# Fitting a minibinder to a bacterial STAS domain

The site on this bacterial STAS domain-containing protein posed a mixed chemical problem. Its largely helical surface set nonpolar side chains beside hydroxyls and charges. Burying nonpolar groups is generally favorable, whereas polar groups need new partners to replace the water they lose. All structures and outcomes here came from computation, not from experiment.

Target sequence: MTKENYTENMLTIEVEESEEVINIKLLGKSIDRTPGAFITPILNRALEKSSADKKELVLNFLDLKFMNSSTVAPLVKILDRAKRGDNRVTILYHKNLNWQELSFSALIVFQTRDQRIQIKGI

Starting 80-residue minibinder: MSLRRLARRFERALNKAENALFSSGSSRNSGRVRRPFRRARRDYRRLLRYLASSVSSLSDDDIVEVFELKAEFERLIRLL

In silico complex, binder last:
Amino acid sequence: MTKENYTENMLTIEVEESEEVINIKLLGKSIDRTPGAFITPILNRALEKSSADKKELVLNFLDLKFMNSSTVAPLVKILDRAKRGDNRVTILYHKNLNWQELSFSALIVFQTRDQRIQIKGI
Amino acid sequence: MSLRRLARRFERALNKAENALFSSGSSRNSGRVRRPFRRARRDYRRLLRYLASSVSSLSDDDIVEVFELKAEFERLIRLL
């Protein structure tokens, strides 16, 4: 099990890899006008490793306090890449947190019938 | 039809829903308020389906605009 932290501005991304899962937790606030420069390389590496090692990729937003609209673009592109590939991806969000329910419910359009890609409100 | 045309259609539907909401003293169950919101939701669903099928051909700005319109829709829904 390995754990790496990446921090830029008020956003922290924790990457924790086990034998079966690559777990990525976003914490703090995503307020950068161009957050893709920070987020996309981290998510792309994780997506590539999840495919190569056949591990589930879990994107965990449960502790994220805020996300601006610019942050959605790298998330949408990662989900599209996963949908076109062979990745198993689960997004976890806090369903009782109003802004998260509203933000992440739109991403349900990327879910697959075989549940390879899942958007789960907890 | 293009993402921009669908986004403009959704934006116009949002403007109509907003006008109905702020011109009304009646409950959110009024047809004068419910119909514009139902139409906005329909246009929203159409826009999202198009976005999901065409991500690889979209710029980041296109994707962000869709979600900014979504945020405006959600703001209006919270005011009901």

Each trial mutated the incumbent, the best design so far, and was compared with it. Mutations always refer to the binder.

## Binder helix 2 and the patch around target F110

Trial 1 made L51V/A52F, where L51 had rested on target F110 and A52 on target V109 and F110. With these mutations, predicted affinity slipped. F52 kept both neighbors, but V51 had no lasting contact. Either the shorter reach or the added bulk could have been responsible.

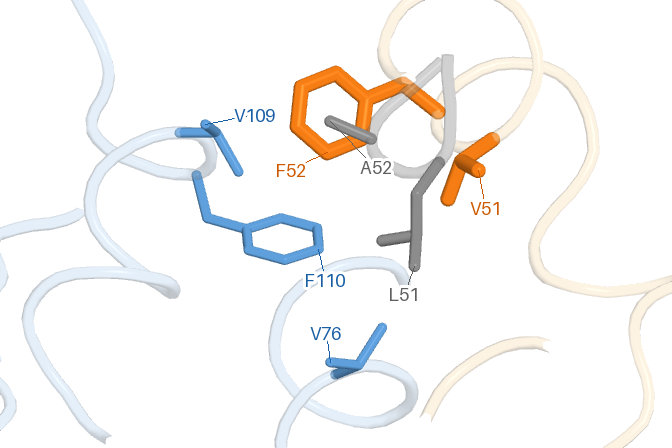
L51V/A52F near target V76, V109 and F110, with old side chains gray, new ones orange and target residues blue. Here and below, any dashes link polar atoms that lie close in one sampled model; some don't hold up in repeat predictions, and the text doesn't count them.

Trial 2 made F67L/K70I on neighboring helix 3. F67 had covered target V72, V76, A106 and L107, while K70 touched target S103 and A106 and hydrogen-bonded to the L102 backbone. The prediction flagged a possible affinity loss. L67 retained only V72, I70 grazed A106, and binder L51 and A52 left target F110. Leucine probably could not fill the ring's space.

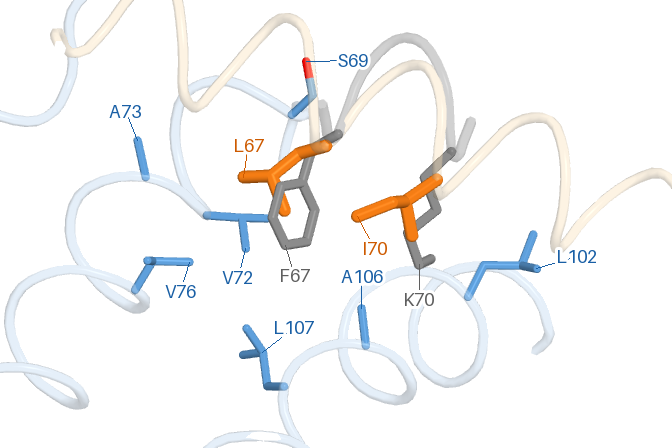
F67L/K70I near target V72, V76, L102, A106 and L107.

Trial 3 made V55I/L79E. V55 had nestled among target V76, K77, D80 and F110, while L79 had no stable contact. As modeled, the pair appeared to impair binding. I55 kept its neighbors and E79 stayed unengaged, but binder L51 and A52 lost F110, suggesting that the extra carbon nudged helix 2 away.

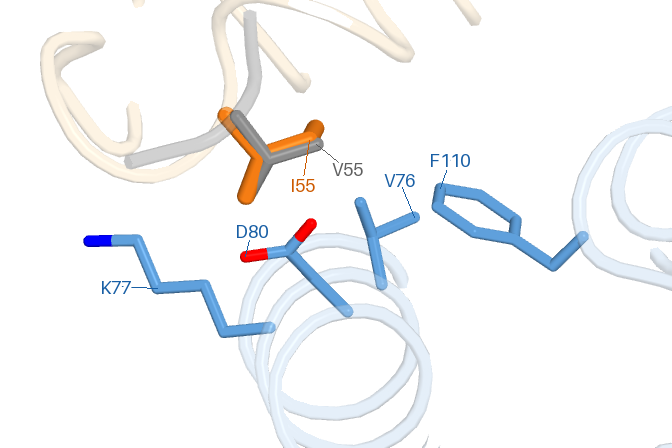
V55I among target V76, K77, D80 and F110.

Trial 4 made V55I/E74K, pairing the same isoleucine with a charge reversal where E74 had touched target L102. Predicted affinity fell. Both positions kept their partners, yet binder L48 lost target A106, and binder L51 and A52 again lost target F110. Crowding at 55 was a plausible common cause.

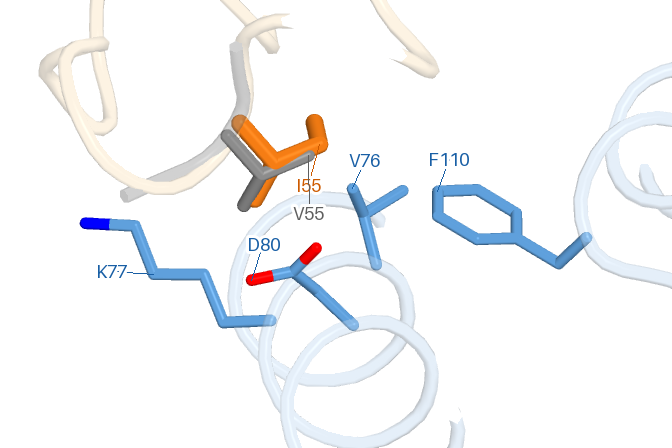
V55I beside target V76, K77, D80 and F110.

Trial 5 made V55N/E68H, replacing that packed valine and a glutamate hydrogen-bonded to target S69. The calculation flagged a possible large affinity loss. No reliable bound arrangement emerged, so contacts could not explain it, although burying a polar amide may have been costly.

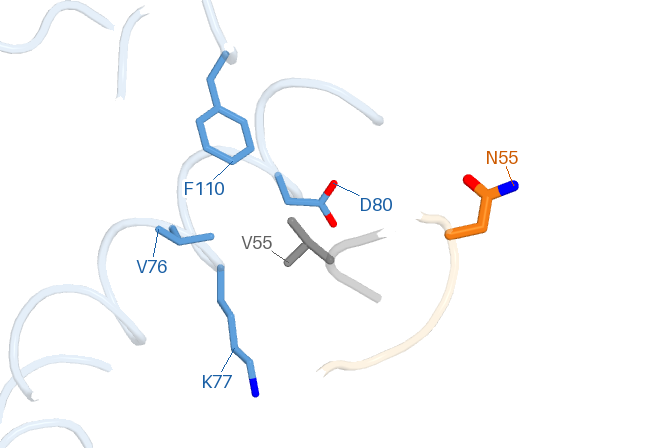
V55N overlaid on the incumbent's pose, with target V76, K77, D80 and F110.

## Binder helix 3, its preceding loop, and target S69 to K77

Trial 6 made V64T/E74K, where V64 had lain against target S69 and S70, and E74 against target L102. The modeled pair appeared to enhance binding and became the incumbent. Both residues kept their partners. The backbones of binder L58 and F67 gained hydrogen bonds to target K77 and S69, respectively, while binder E68 lost its bond to S69. Threonine, valine-sized but polar, may have suited the serines better, though neither mutation was tested alone.

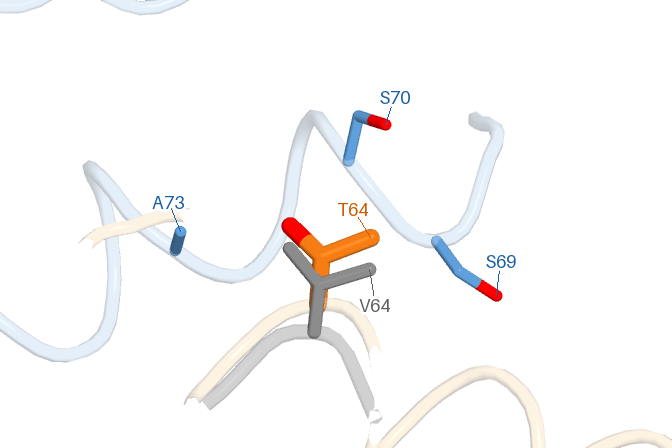
V64T beside target S69, S70 and A73.

Trial 7 made S59E/F67Q. S59, in the loop, had brushed target K77, while F67 contacted target S69, V72, V76 and A106. With this pair, predicted affinity dropped sharply. The binder could not be placed confidently; possibly glutamine was a poor substitute for a ring on mostly nonpolar ground.

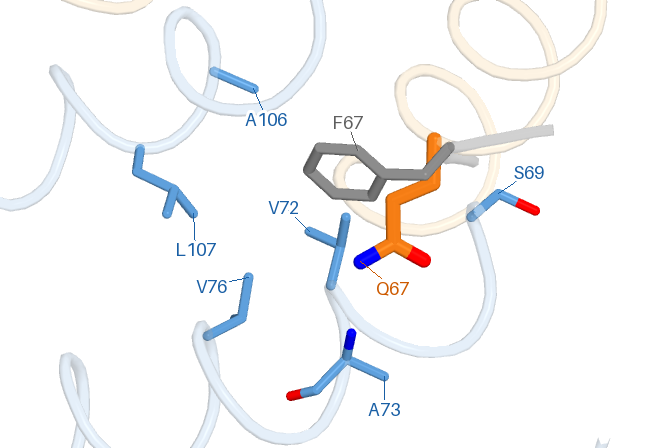
F67Q near target S69, V72, V76, A106 and L107.

Trial 8 made L51R/D60E. L51 had skimmed target V76 and F110, while D60 touched target A73 and formed a salt bridge with target K77. The prediction warned of a possible large affinity loss. Without a dependable complex, the cause stayed uncertain, but arginine's charge beside nonpolar residues was a reasonable suspect.

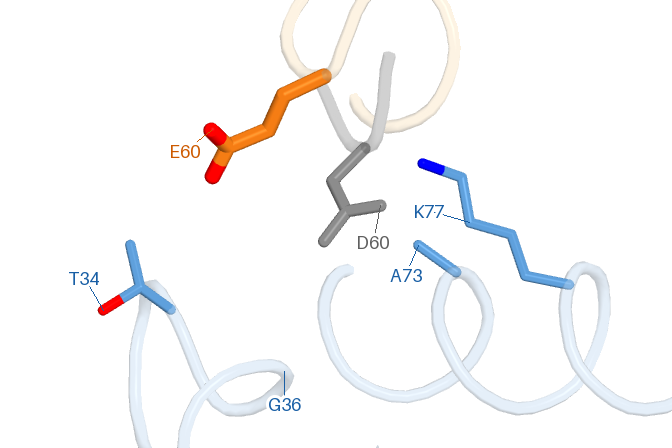
D60E overlaid on the incumbent's pose, with target T34, G36, A73 and K77.

Trial 9 made L58N/I63V. The L58 backbone had bonded to target K77, and I63 had pressed against target A73, V76 and K77. In the model, binding appeared greatly impaired. N58 preserved the backbone bond, while V63 lost K77. That modest contact change did not readily explain so large a decline.

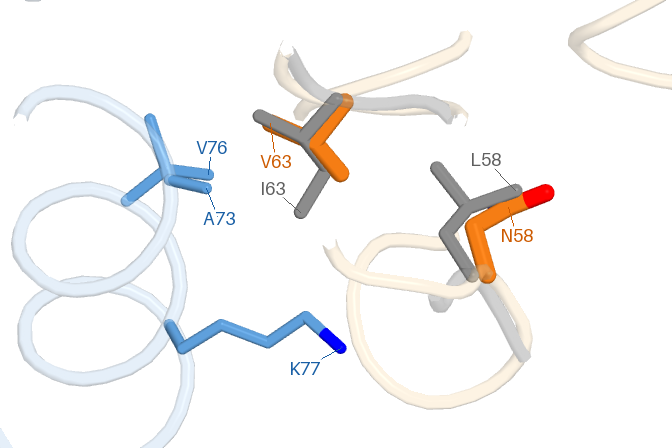
L58N/I63V near target A73, V76 and K77.

Trial 10 made L51V/E68D, shortening residues that had only lightly touched the target, L51 at V76 and F110 and E68 at S69. Predicted affinity was roughly preserved, and the incumbent stayed. V51 grazed V76, and D68 hydrogen-bonded to S69. Tolerance of valine here hinted that A52F had been the trouble in trial 1, although D68 might have masked a cost.

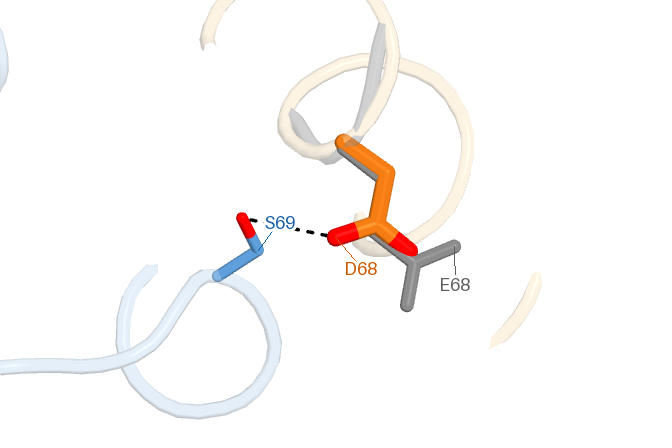
E68D beside target S69.

## The edge at target M67 and the adjoining nonpolar face

Trial 11 made K70I/A71R. K70 had hydrogen-bonded to the backbone of target L102, and A71 had scarcely reached target S69. The calculation flagged a possible affinity gain, and the pair was carried forward. I70 settled on target A106, while R71 hydrogen-bonded to target S69 and the M67 backbone. Binder K74 and R78 gained bonds to target S105 and N98, respectively, although binder F67 lost its backbone bond. Arginine's reach probably helped extend the polar network, but the credit could not be divided. The result also cast suspicion on F67L in trial 2.

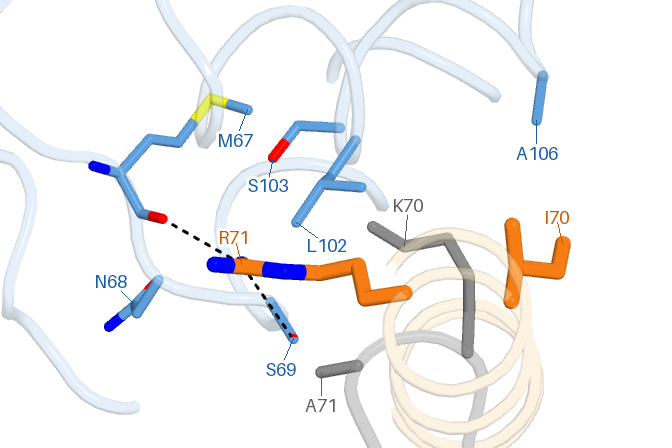
K70I/A71R near target M67, S69, L102 and A106.

Trial 12 made M1I/V55I. M1 had no persistent contact, while V55 still sat among target V76, K77, D80 and F110. The modeled mutations appeared to weaken binding. I1 stayed unengaged, I55 lost K77, and binder L48 and A52 shed contacts, despite gains at binder E68 and R71. Once more, isoleucine seemed to unseat helix 2.

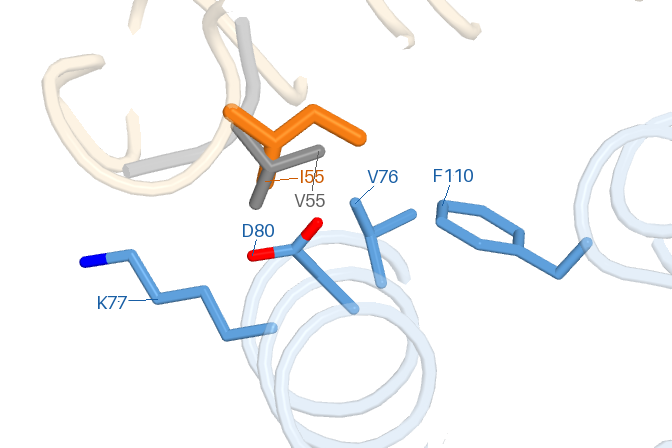
V55I facing target V76, K77, D80 and F110.

Trial 13 made F67L/K74Y. F67 had covered target V72, V76 and L107, while K74 touched target L102 and hydrogen-bonded to target S105. With both changed, predicted affinity fell steeply. L67 again reached only V72, and Y74 touched both neighbors without the hydrogen bond. Either loss could have contributed.

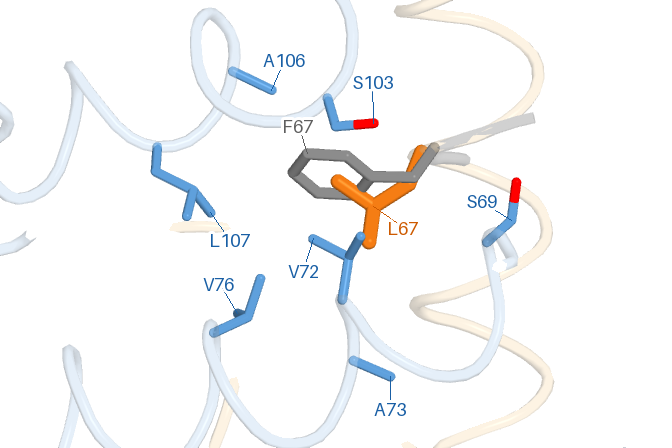
F67L near target V72, V76, A106 and L107.

Trial 14 made I63Q/K74Q, where I63 had met target A73, V76 and K77, and K74 target L102 and S105. The prediction flagged a possible severe affinity loss. There was no trustworthy complex to inspect, but together with trial 9 this suggested that position 63 needed nonpolar bulk.

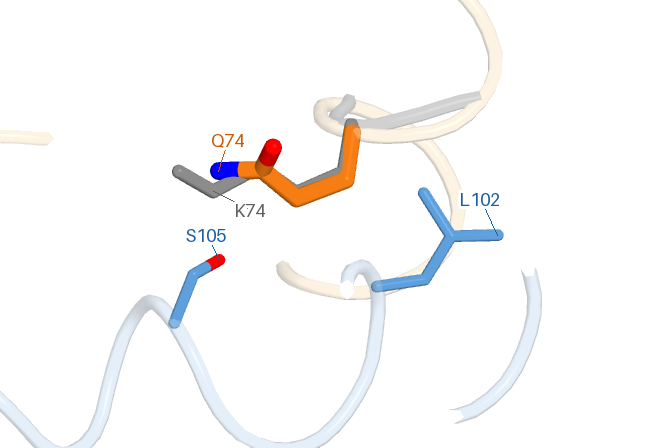
K74Q overlaid on the incumbent's pose, with target L102 and S105.

Trial 15 made L48Y/R71Q. L48 had leaned on target A106 and V109, while R71 bonded to target M67 and S69. As modeled, the pair appeared to impair binding. Y48 kept only V109, and Q71 traded its bonds for contact with target S103. Binder A52 also lost its packing. Glutamine may have been too short, or tyrosine too bulky.

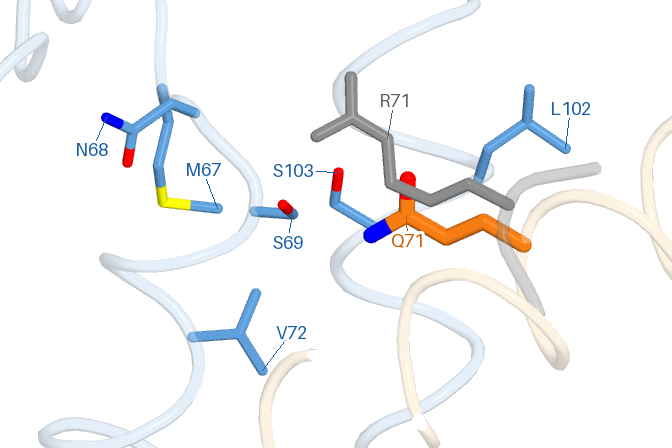
R71Q near target M67, S69, L102 and S103.

Trial 16 made T64Y/F67V, where T64 had touched target S69 and S70, and F67 target V72, V76 and L107. Predicted affinity plunged. Y64 kept only S69, V67 kept only V72, and binder L58 lost its bond to target K77. Removing the ring at 67 again seemed costly, though tyrosine may have added to the damage.

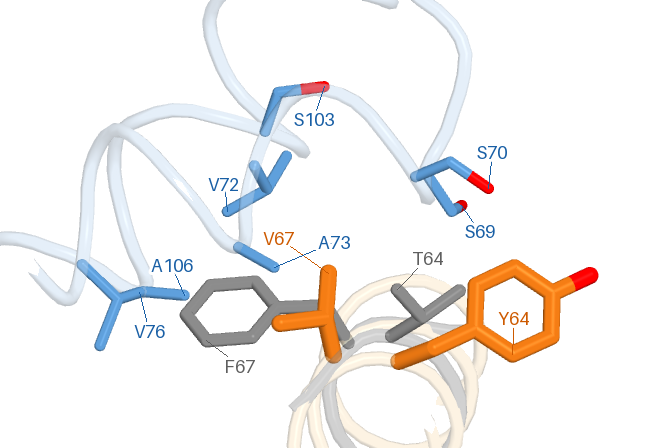
T64Y/F67V near target S69, S70, V72 and V76.

Trial 17 made L51I/D60E. L51 had rested on target F110, while D60 touched target A73 and paired with target K77. The calculation indicated that affinity was possibly unchanged, and the incumbent stayed. I51 lost steady contact and E60 lost the salt bridge, while the backbone of binder V55 gained a bond to K77. The bridge therefore seemed dispensable here, pointing toward L51R in trial 8.

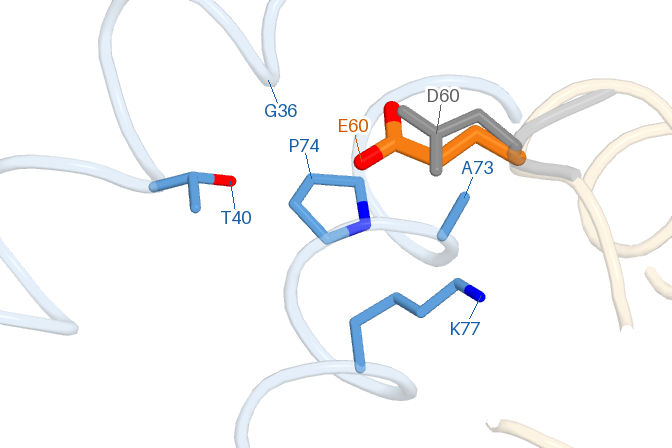
D60E near target A73, P74 and K77.

## The whole interface

The best design came from trial 11 and carried V64T/K70I/A71R/E74K. It was predicted to bind far better than the starting design, with a confidently modeled interface.

Final sequence: MSLRRLARRFERALNKAENALFSSGSSRNSGRVRRPFRRARRDYRRLLRYLASSVSSLSDDDITEVFELIREFKRLIRLL

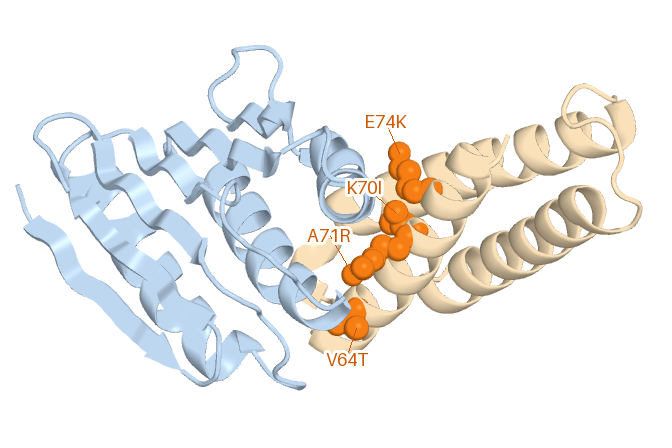
The final complex, with the target pale blue, the binder pale orange and the V64T/K70I/A71R/E74K side chains as orange spheres.

Because mutations came in pairs, preferences at single positions remained inferences. The predictions favored a nonpolar binder core around target V76: an aromatic ring at 67, isoleucine at 63 and a compact valine at 55, with binder L48, A52 and I70 covering target A106, V109 and F110. Around it they favored a small polar residue at binder position 64 and long hydrogen-bond donors at 71, 74 and 78, reaching target M67, S69, S105 and N98.

Conservative changes at binder positions 51, 60 and 68 appeared tolerable. The predictions argued against replacing F67, enlarging V55, shortening I63, adding aromatic bulk at 48 or 52, or placing amides or charges against the target's nonpolar face.